# Side-chain choices in a minibinder for an HPt domain

The target is an HPt (histidine-containing phosphotransfer) domain-containing protein from Pseudomonadota.

Target sequence: MSDPVLNLDKLNAWRQMDPEGGAGFIKKLITIYLSSAPAFQIRIEHAIQAADSDALVRAAHTFKSSASNIGAELLADICRQLEEYGDKNQLSEATELLVEMQNESQRVITALKELLEEC

Starting binder sequence: MSLEEIIRETKKAIRFYETIDSAKARRAVRDLKEFLEFLEERGGGEPSSKAEAMFKALVSMLYAQVNQ

All structures here are computed, and every binding outcome is a prediction rather than a measurement.

## Candidate 1

What do the binder edits Asp31→Asn and Leu58→Arg do to binding?

They are predicted to weaken it greatly, so the starting design remains the running best. In that design, Asp31 on helix 2 forms a salt bridge with target Lys28, while Leu58 on helix 3 rests against target Phe25 and Lys28. The edited binder cannot be placed reliably. Removing a negative charge and adding a positive one beside the lysine is plausibly unfavorable, though the edits cannot be judged separately.

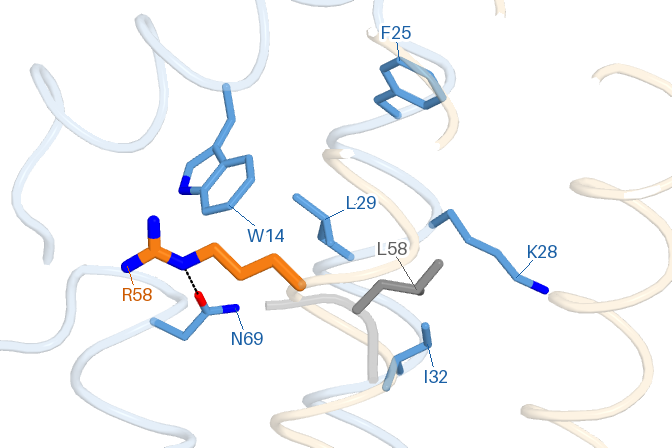
Leu58→Arg, with the old side chain gray, the new one orange, and target residues including Phe25, Lys28 and Leu29 blue. Only one of the repeated predictions is pictured each time, with dashes for its possible hydrogen bonds; the description keeps to bonds found in a majority of the models.

## Candidate 2

Do Arg42→Met and Ala57→Ile weaken the interaction with the target?

Yes, the modeled interaction weakens. Binder position 42, on helix 2, trades target Pro19 for Met17. On helix 3, Ile57 keeps alanine's contacts with target Trp14 and Asn69 and also reaches Leu29. The branched side chain may crowd this site, but either edit could be responsible.

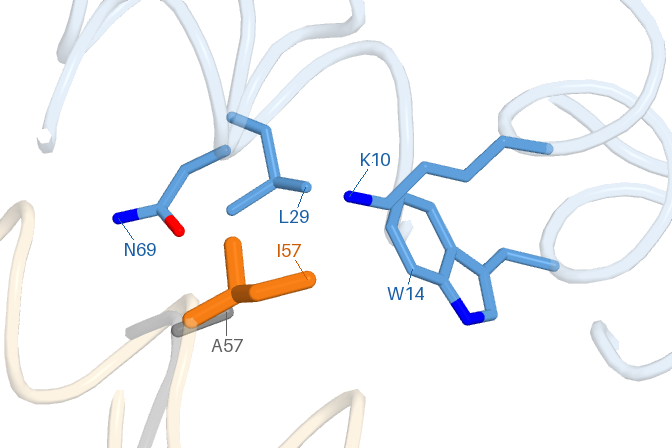
Ala57→Ile beside target Trp14, Leu29 and Asn69.

## Candidate 3

What is the consequence of Gln65→Leu for target engagement?

Much stronger engagement is predicted, and this candidate becomes the running best. Gln65, on helix 3, touches target Ile32 and hydrogen-bonds to Ser35. Leucine simply rests against that serine, while binder Arg27 gains hydrogen bonds to target Thr31 and Ser35. The benefit may come from a nonpolar side chain that is easier to bury, from the new arginine contacts, or from both.

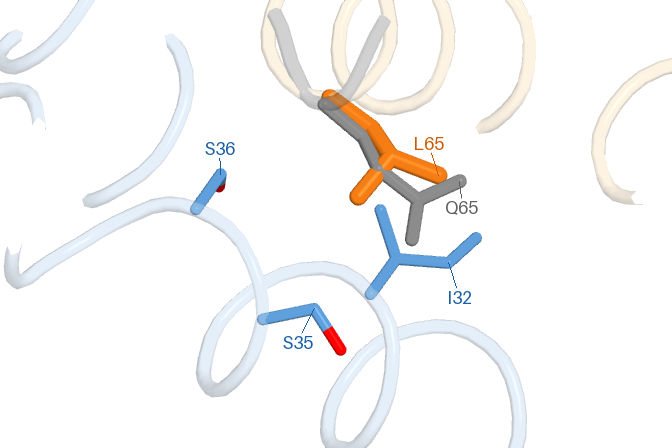
Gln65→Leu beside target Ile32, Ser35 and Ser36.

## Candidate 4

Would Gln68→Asn make a stronger or a weaker binder?

Neither, as the predictions are about equivalent, and Gln68 stays. This last residue of the binder lies against target Ser36, Ala39 and Phe40. The shorter amide preserves those contacts and adds a hydrogen bond to the Ser36 backbone, which may merely replace a bond to water.

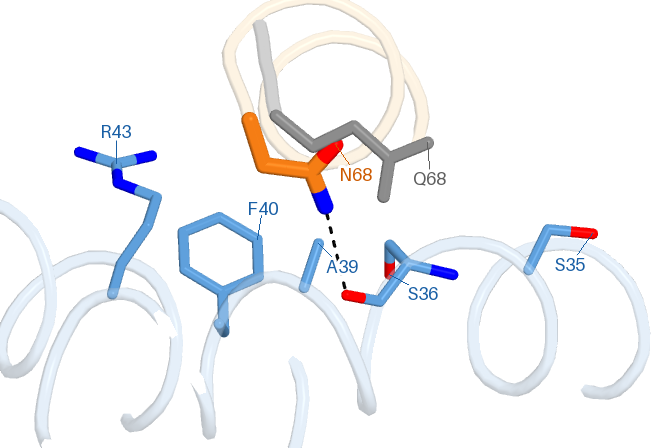
Gln68→Asn near target Ser36, Ala39 and Phe40.

## Candidate 5

Which direction does binding move with Met54→Trp and Ala64→Ile?

Predicted binding moves sharply downward. On helix 3 of the running best, Met54 nestles among target Trp14, Met17 and Phe25, and Ala64 meets target Phe40. With both enlarged, no dependable arrangement of the complex emerges. Added bulk may stop the helix from seating, although which site objects is unclear.

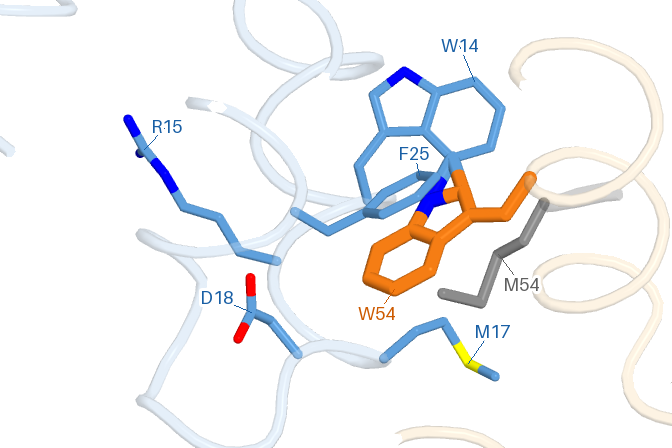
Met54→Trp with target Trp14, Met17 and Phe25.

## Candidate 6

Should Leu65→Glu be considered a downgrade from the running best?

Yes, it is a predicted downgrade. Where leucine contacts target Ser35, glutamate hydrogen-bonds to it and also touches Ile32 and Ser36. Meanwhile, the hydrogen bonds from binder Arg27 to target Thr31 and from binder Ser60 to target Ser65 disappear. Glutamine and glutamate both trail leucine, suggesting that bonding to Ser35 does not repay the cost of partly burying a polar group.

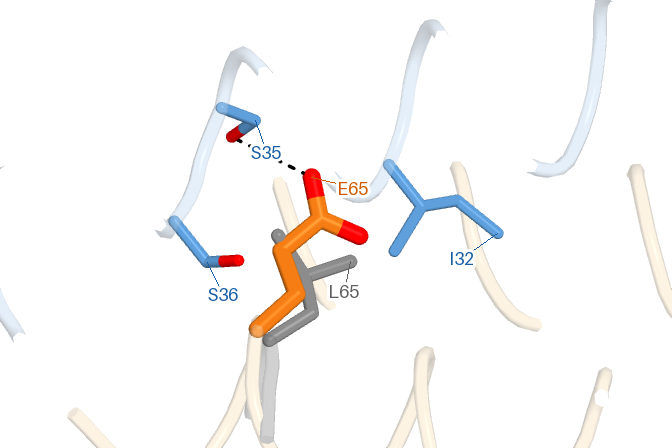
Leu65→Glu beside target Ile32, Ser35 and Ser36.

## Candidate 7

What does Gln68→Phe do to binding?

Nothing notable: computed binding holds steady, and the edit is not kept. The ring retains glutamine's contact with target Phe40 but exchanges Ser36 and Ala39 for Arg43 and Thr62. The binder's end seems free enough to accommodate quite different side chains.

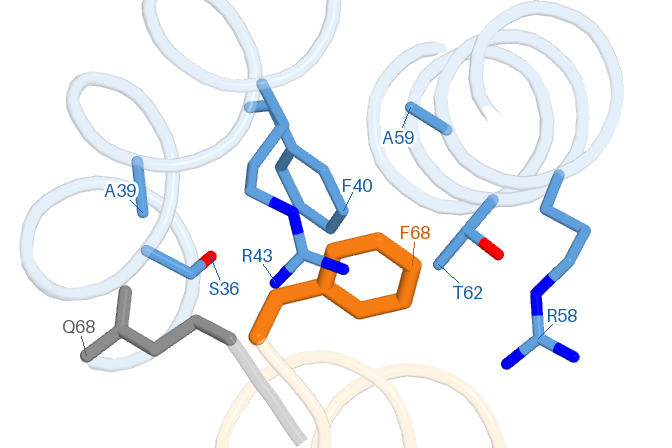
Gln68→Phe near target Phe40, Arg43 and Thr62.

## Candidate 8

Does Ser60→Leu weaken the interaction between binder and target?

Yes, it is expected to. Ser60, on helix 3, hydrogen-bonds to target Ser65. Leucine touches the same residue but has no hydroxyl to offer, and neighboring binder Met61 loses contact with target Asn69. A small polar side chain appears better matched to this spot.

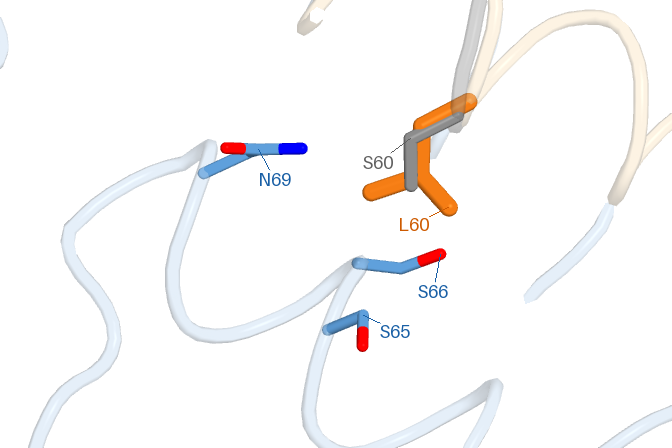
Ser60→Leu facing target Ser65, Ser66 and Asn69.

## Candidate 9

What would you predict for target engagement after Leu58→Met?

Engagement is predicted to weaken. Methionine lies against target Phe25 and Lys28 just as leucine does, so the contacts do not explain the difference. Its more flexible chain may be costlier to hold in place.

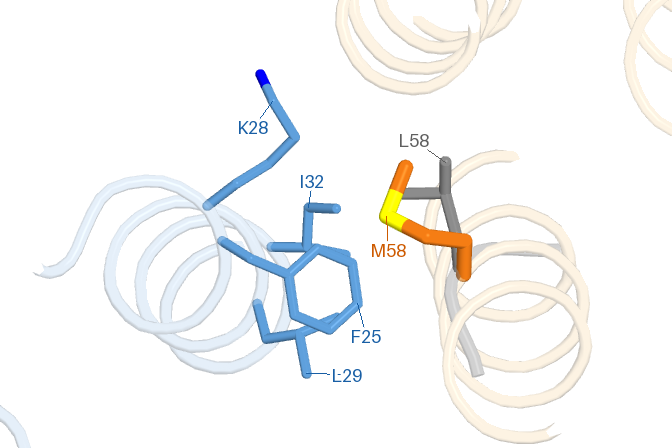
Leu58→Met with target Phe25, Lys28, Leu29 and Ile32.

## Candidate 10

Would a candidate with Arg42→Gln and Met61→Asn bind more strongly or more weakly?

Far more weakly, according to the prediction. Met61, on helix 3, sits among target Leu29, Ile32, Tyr33, Asn69 and Ile70. Asparagine hydrogen-bonds to Asn69 but no longer reaches Tyr33 or Ile70, and binder Ser60 loses its bond to target Ser65. Binder Gln42 gives up target Pro19 without finding a lasting partner. Underfilling a largely hydrophobic pocket with a polar group is the likelier cause, though the pairing leaves this unproven.

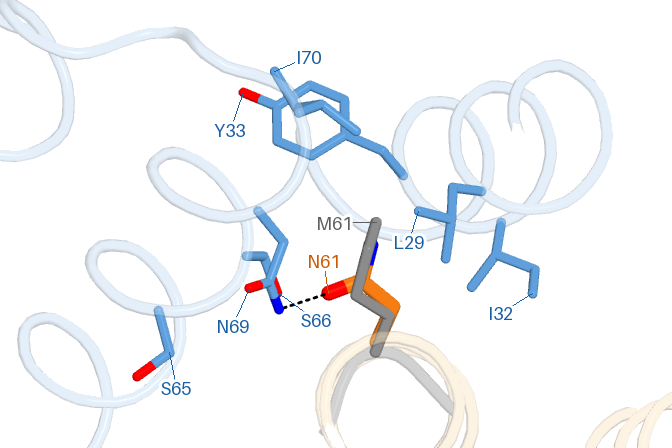
Met61→Asn among target Leu29, Ile32, Tyr33, Asn69 and Ile70.

## Candidate 11

Which way does binding move with Arg27→His?

It stays about flat in the model, and Arg27 is retained. From helix 2, arginine hydrogen-bonds to target Thr31 and Ser35 and leans on Ile32, whereas histidine only grazes Thr31 and Ile32. Those bonds therefore seem dispensable, which points to leucine itself as the main source of the gain in candidate 3.

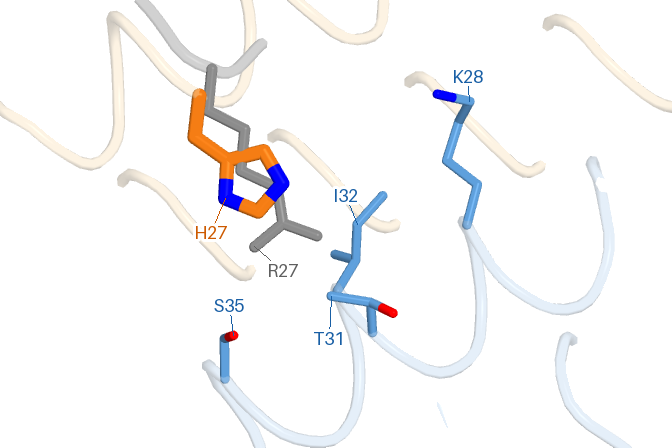
Arg27→His near target Thr31, Ile32 and Ser35.

## Candidate 12

Is Lys50→Trp a downgrade from the running best?

Yes, a large downgrade is predicted. Lys50, early in helix 3, contacts target Met17, and tryptophan adds Trp14. Nearby packing rearranges: binder Phe38 gains target Phe25, binder Leu58 loses it, and binder Met54 swaps target Met17 for Leu29. Binder Ser60 also loses its bond to target Ser65. The bulky ring may be disturbing the fit along much of the helix.

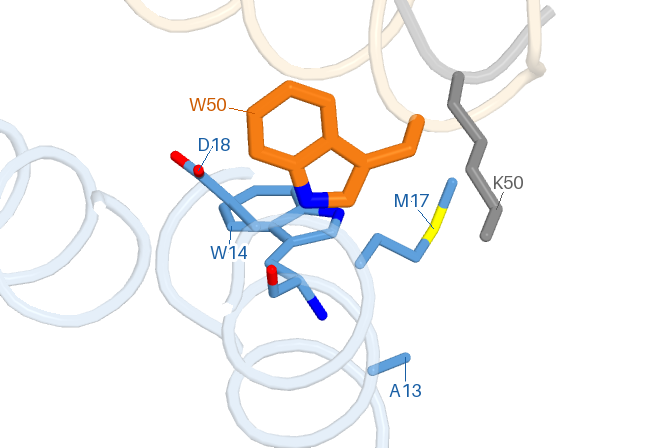
Lys50→Trp beside target Trp14, Met17 and Asp18.

## Candidate 13

What does Met54→Val do to binding?

It weakens predicted binding. Valine keeps target Trp14 and Met17 but falls short of Phe25, which binder Leu58 also loses. Binder Phe38 picks up target Met17 and Phe25, and binder Lys50 hydrogen-bonds to target Gln16, apparently without compensating. Methionine's reach probably matters, and valine is also less favorable in a helix.

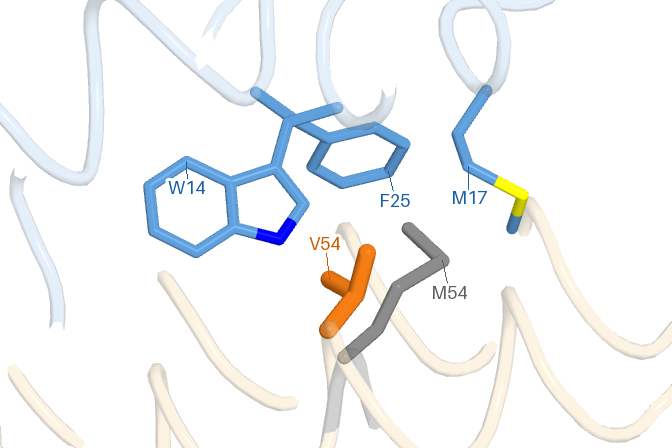
Met54→Val with target Trp14, Met17 and Phe25.

## Candidate 14

Does Leu62→Val weaken the interaction?

No, the computed interaction is essentially unaffected, and Leu62 stays. This helix 3 leucine rests on target Ile32, which the shorter valine scarcely reaches. The contact appears peripheral, perhaps because binder Met61 also covers that isoleucine.

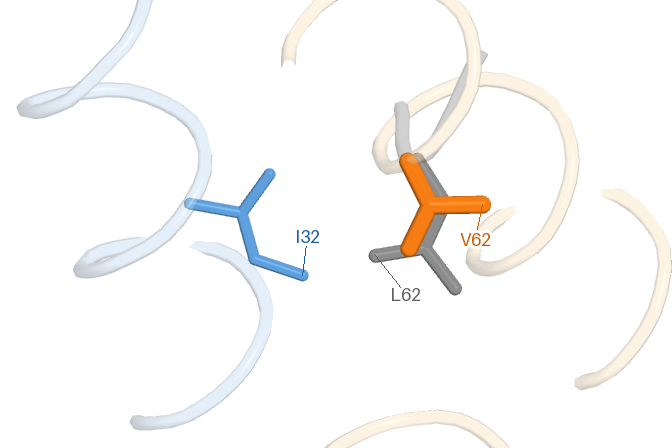
Leu62→Val beside target Ile32.

## Candidate 15

What follows from Arg42→Leu for target engagement?

No real change is predicted, so the running best stands. Arginine lies against target Pro19, while leucine only brushes it. This contact with the target's loop seems to contribute little.

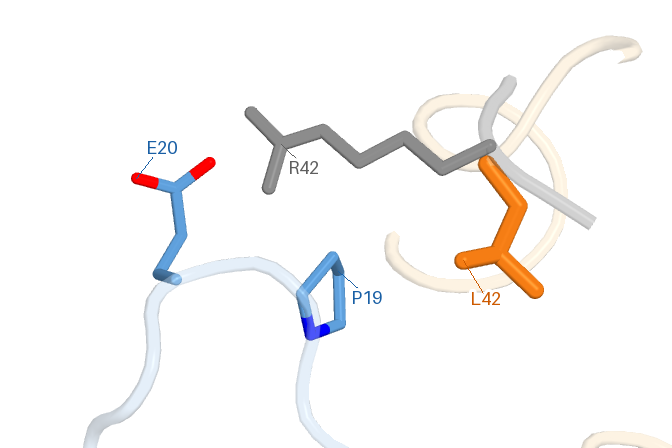
Arg42→Leu near target Pro19 and Glu20.

## Candidate 16

Would Lys50→Asn give a stronger or a weaker candidate?

A stronger one in the model, and it becomes the running best, carrying Leu65 with it. Lysine rests on target Met17, whereas asparagine only skims Trp14 and Met17. Binder Leu58 gains target Leu29, and binder Phe38 leaves target Pro19. Together with the tryptophan result, this suggests that a smaller residue here lets helix 3 settle better, though removing the charge may also help.

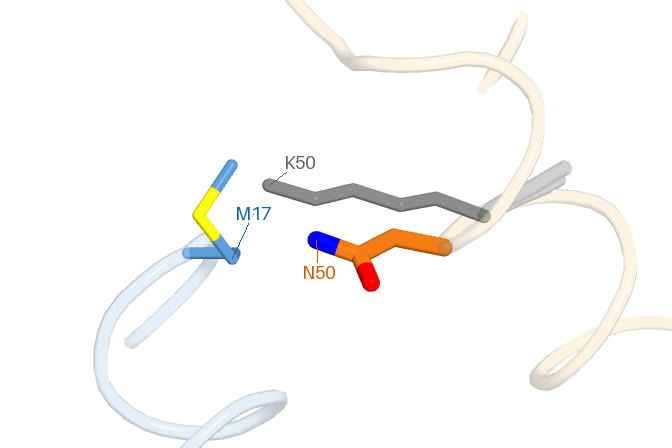
Lys50→Asn beside target Met17.

## Candidate 17

In which direction does Arg42→Met move binding?

In neither, since predicted binding stays level, and the edit is not carried forward. Arginine now makes only glancing contact with target Met17 and Asp18. Methionine settles against Met17, while binder Ser60 loses a hydrogen bond to target Asn69. The tolerance of position 42 points to Ala57→Ile as the likely liability in candidate 2, although the surrounding sequence differs.

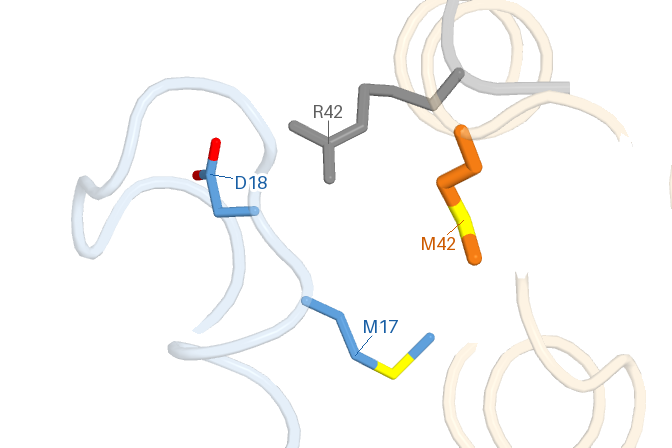
Arg42→Met near target Met17 and Asp18.

## Candidate 18

Should Arg27→Ile with Ala57→Gln count as a downgrade?

Yes, the modeled downgrade is severe. Ile27 gives up arginine's contacts with target Thr31, Ile32 and Ser35. Gln57 leaves target Trp14, hydrogen-bonds to the Asn69 backbone and touches Leu29, which binder Leu58 now loses. Since histidine is tolerated at binder position 27, crowding at 57 is the more plausible cause, but neither edit is tested alone.

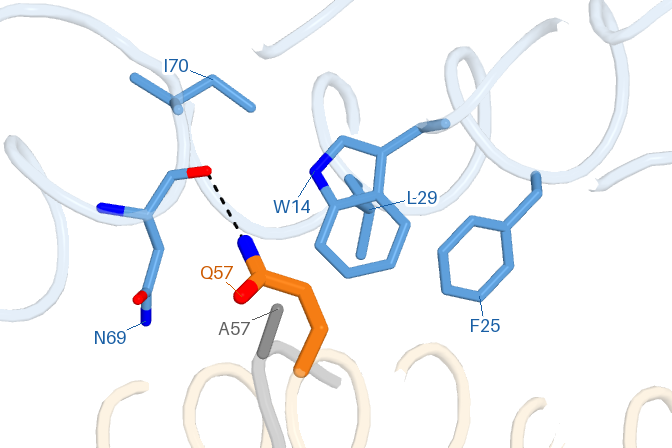
Ala57→Gln among target Trp14, Leu29 and Asn69.

## Candidate 19

What do Glu46→Met and Met61→Leu do to binding?

They are predicted to strengthen it, and both enter the running best. In the binder's loop, Glu46 contacts target Met17, which Met46 hardly touches. Leu61 retains target Leu29, Ile32, Tyr33 and Asn69 and exchanges Ile70 for Ser66. Elsewhere, binder Phe38 gains target Gly21, while binder Ala57 and Leu58 lose target Trp14 and Lys28, respectively. Leucine may fill the pocket with less flexibility, or removing a charge beside target Met17 may help; their contributions cannot be separated.

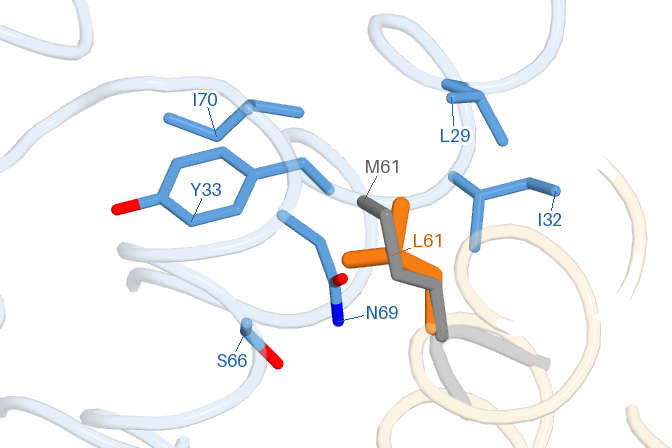
Met61→Leu among target Leu29, Ile32, Tyr33, Ser66 and Asn69.

## The overall best and what the target wants

Candidate 19 is the overall best. It carries Glu46→Met, Lys50→Asn, Met61→Leu and Gln65→Leu, and is predicted to bind far better than the starting design, with a confidently modeled interface.

Final binder sequence: MSLEEIIRETKKAIRFYETIDSAKARRAVRDLKEFLEFLEERGGGMPSSNAEAMFKALVSLLYALVNQ

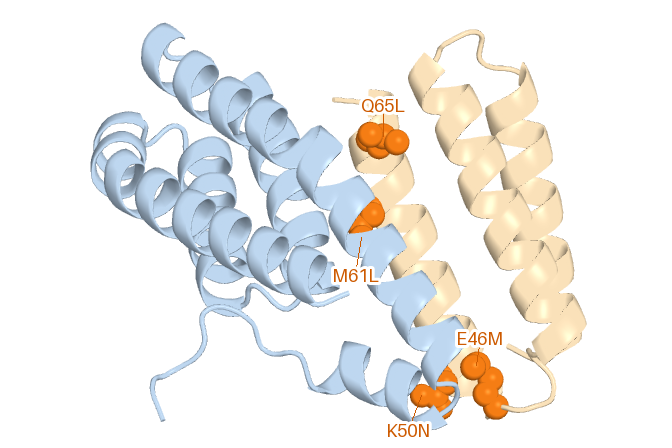
The final complex, with the target pale blue, the binder pale orange, and side chains that differ from the start as orange spheres.

The predictions favor a closely fitted hydrophobic face on binder helix 3. Met54 reaches target Trp14 and Phe25, Leu58 covers target Phe25 and Leu29, and Leu61 fills the pocket around target Leu29, Ile32 and Tyr33. At binder position 65, against target Ile32 and Ser35, leucine is preferred to glutamine or glutamate.

Around this face, they favor compact binder residues: Asn50 near target Met17, Ser60 hydrogen-bonding to target Ser65 and Asn69, and probably alanine at 57 and 64, where the evidence comes only from paired edits. On helix 2, Asp31 and Glu34 form salt bridges with target Lys28, though their individual worth is untested. Binder positions 27, 42, 62 and 68 tolerate the single edits tried.

The predictions argue against a bulky ring at binder position 50, valine at 54, methionine at 58 and leucine at 60. Paired edits also cast suspicion on tryptophan at 54, a positive charge at 58 and a short polar residue at 61. Added contacts alone are a poor guide, and the favored side chains are those whose size and polarity appear to keep helix 3 well seated.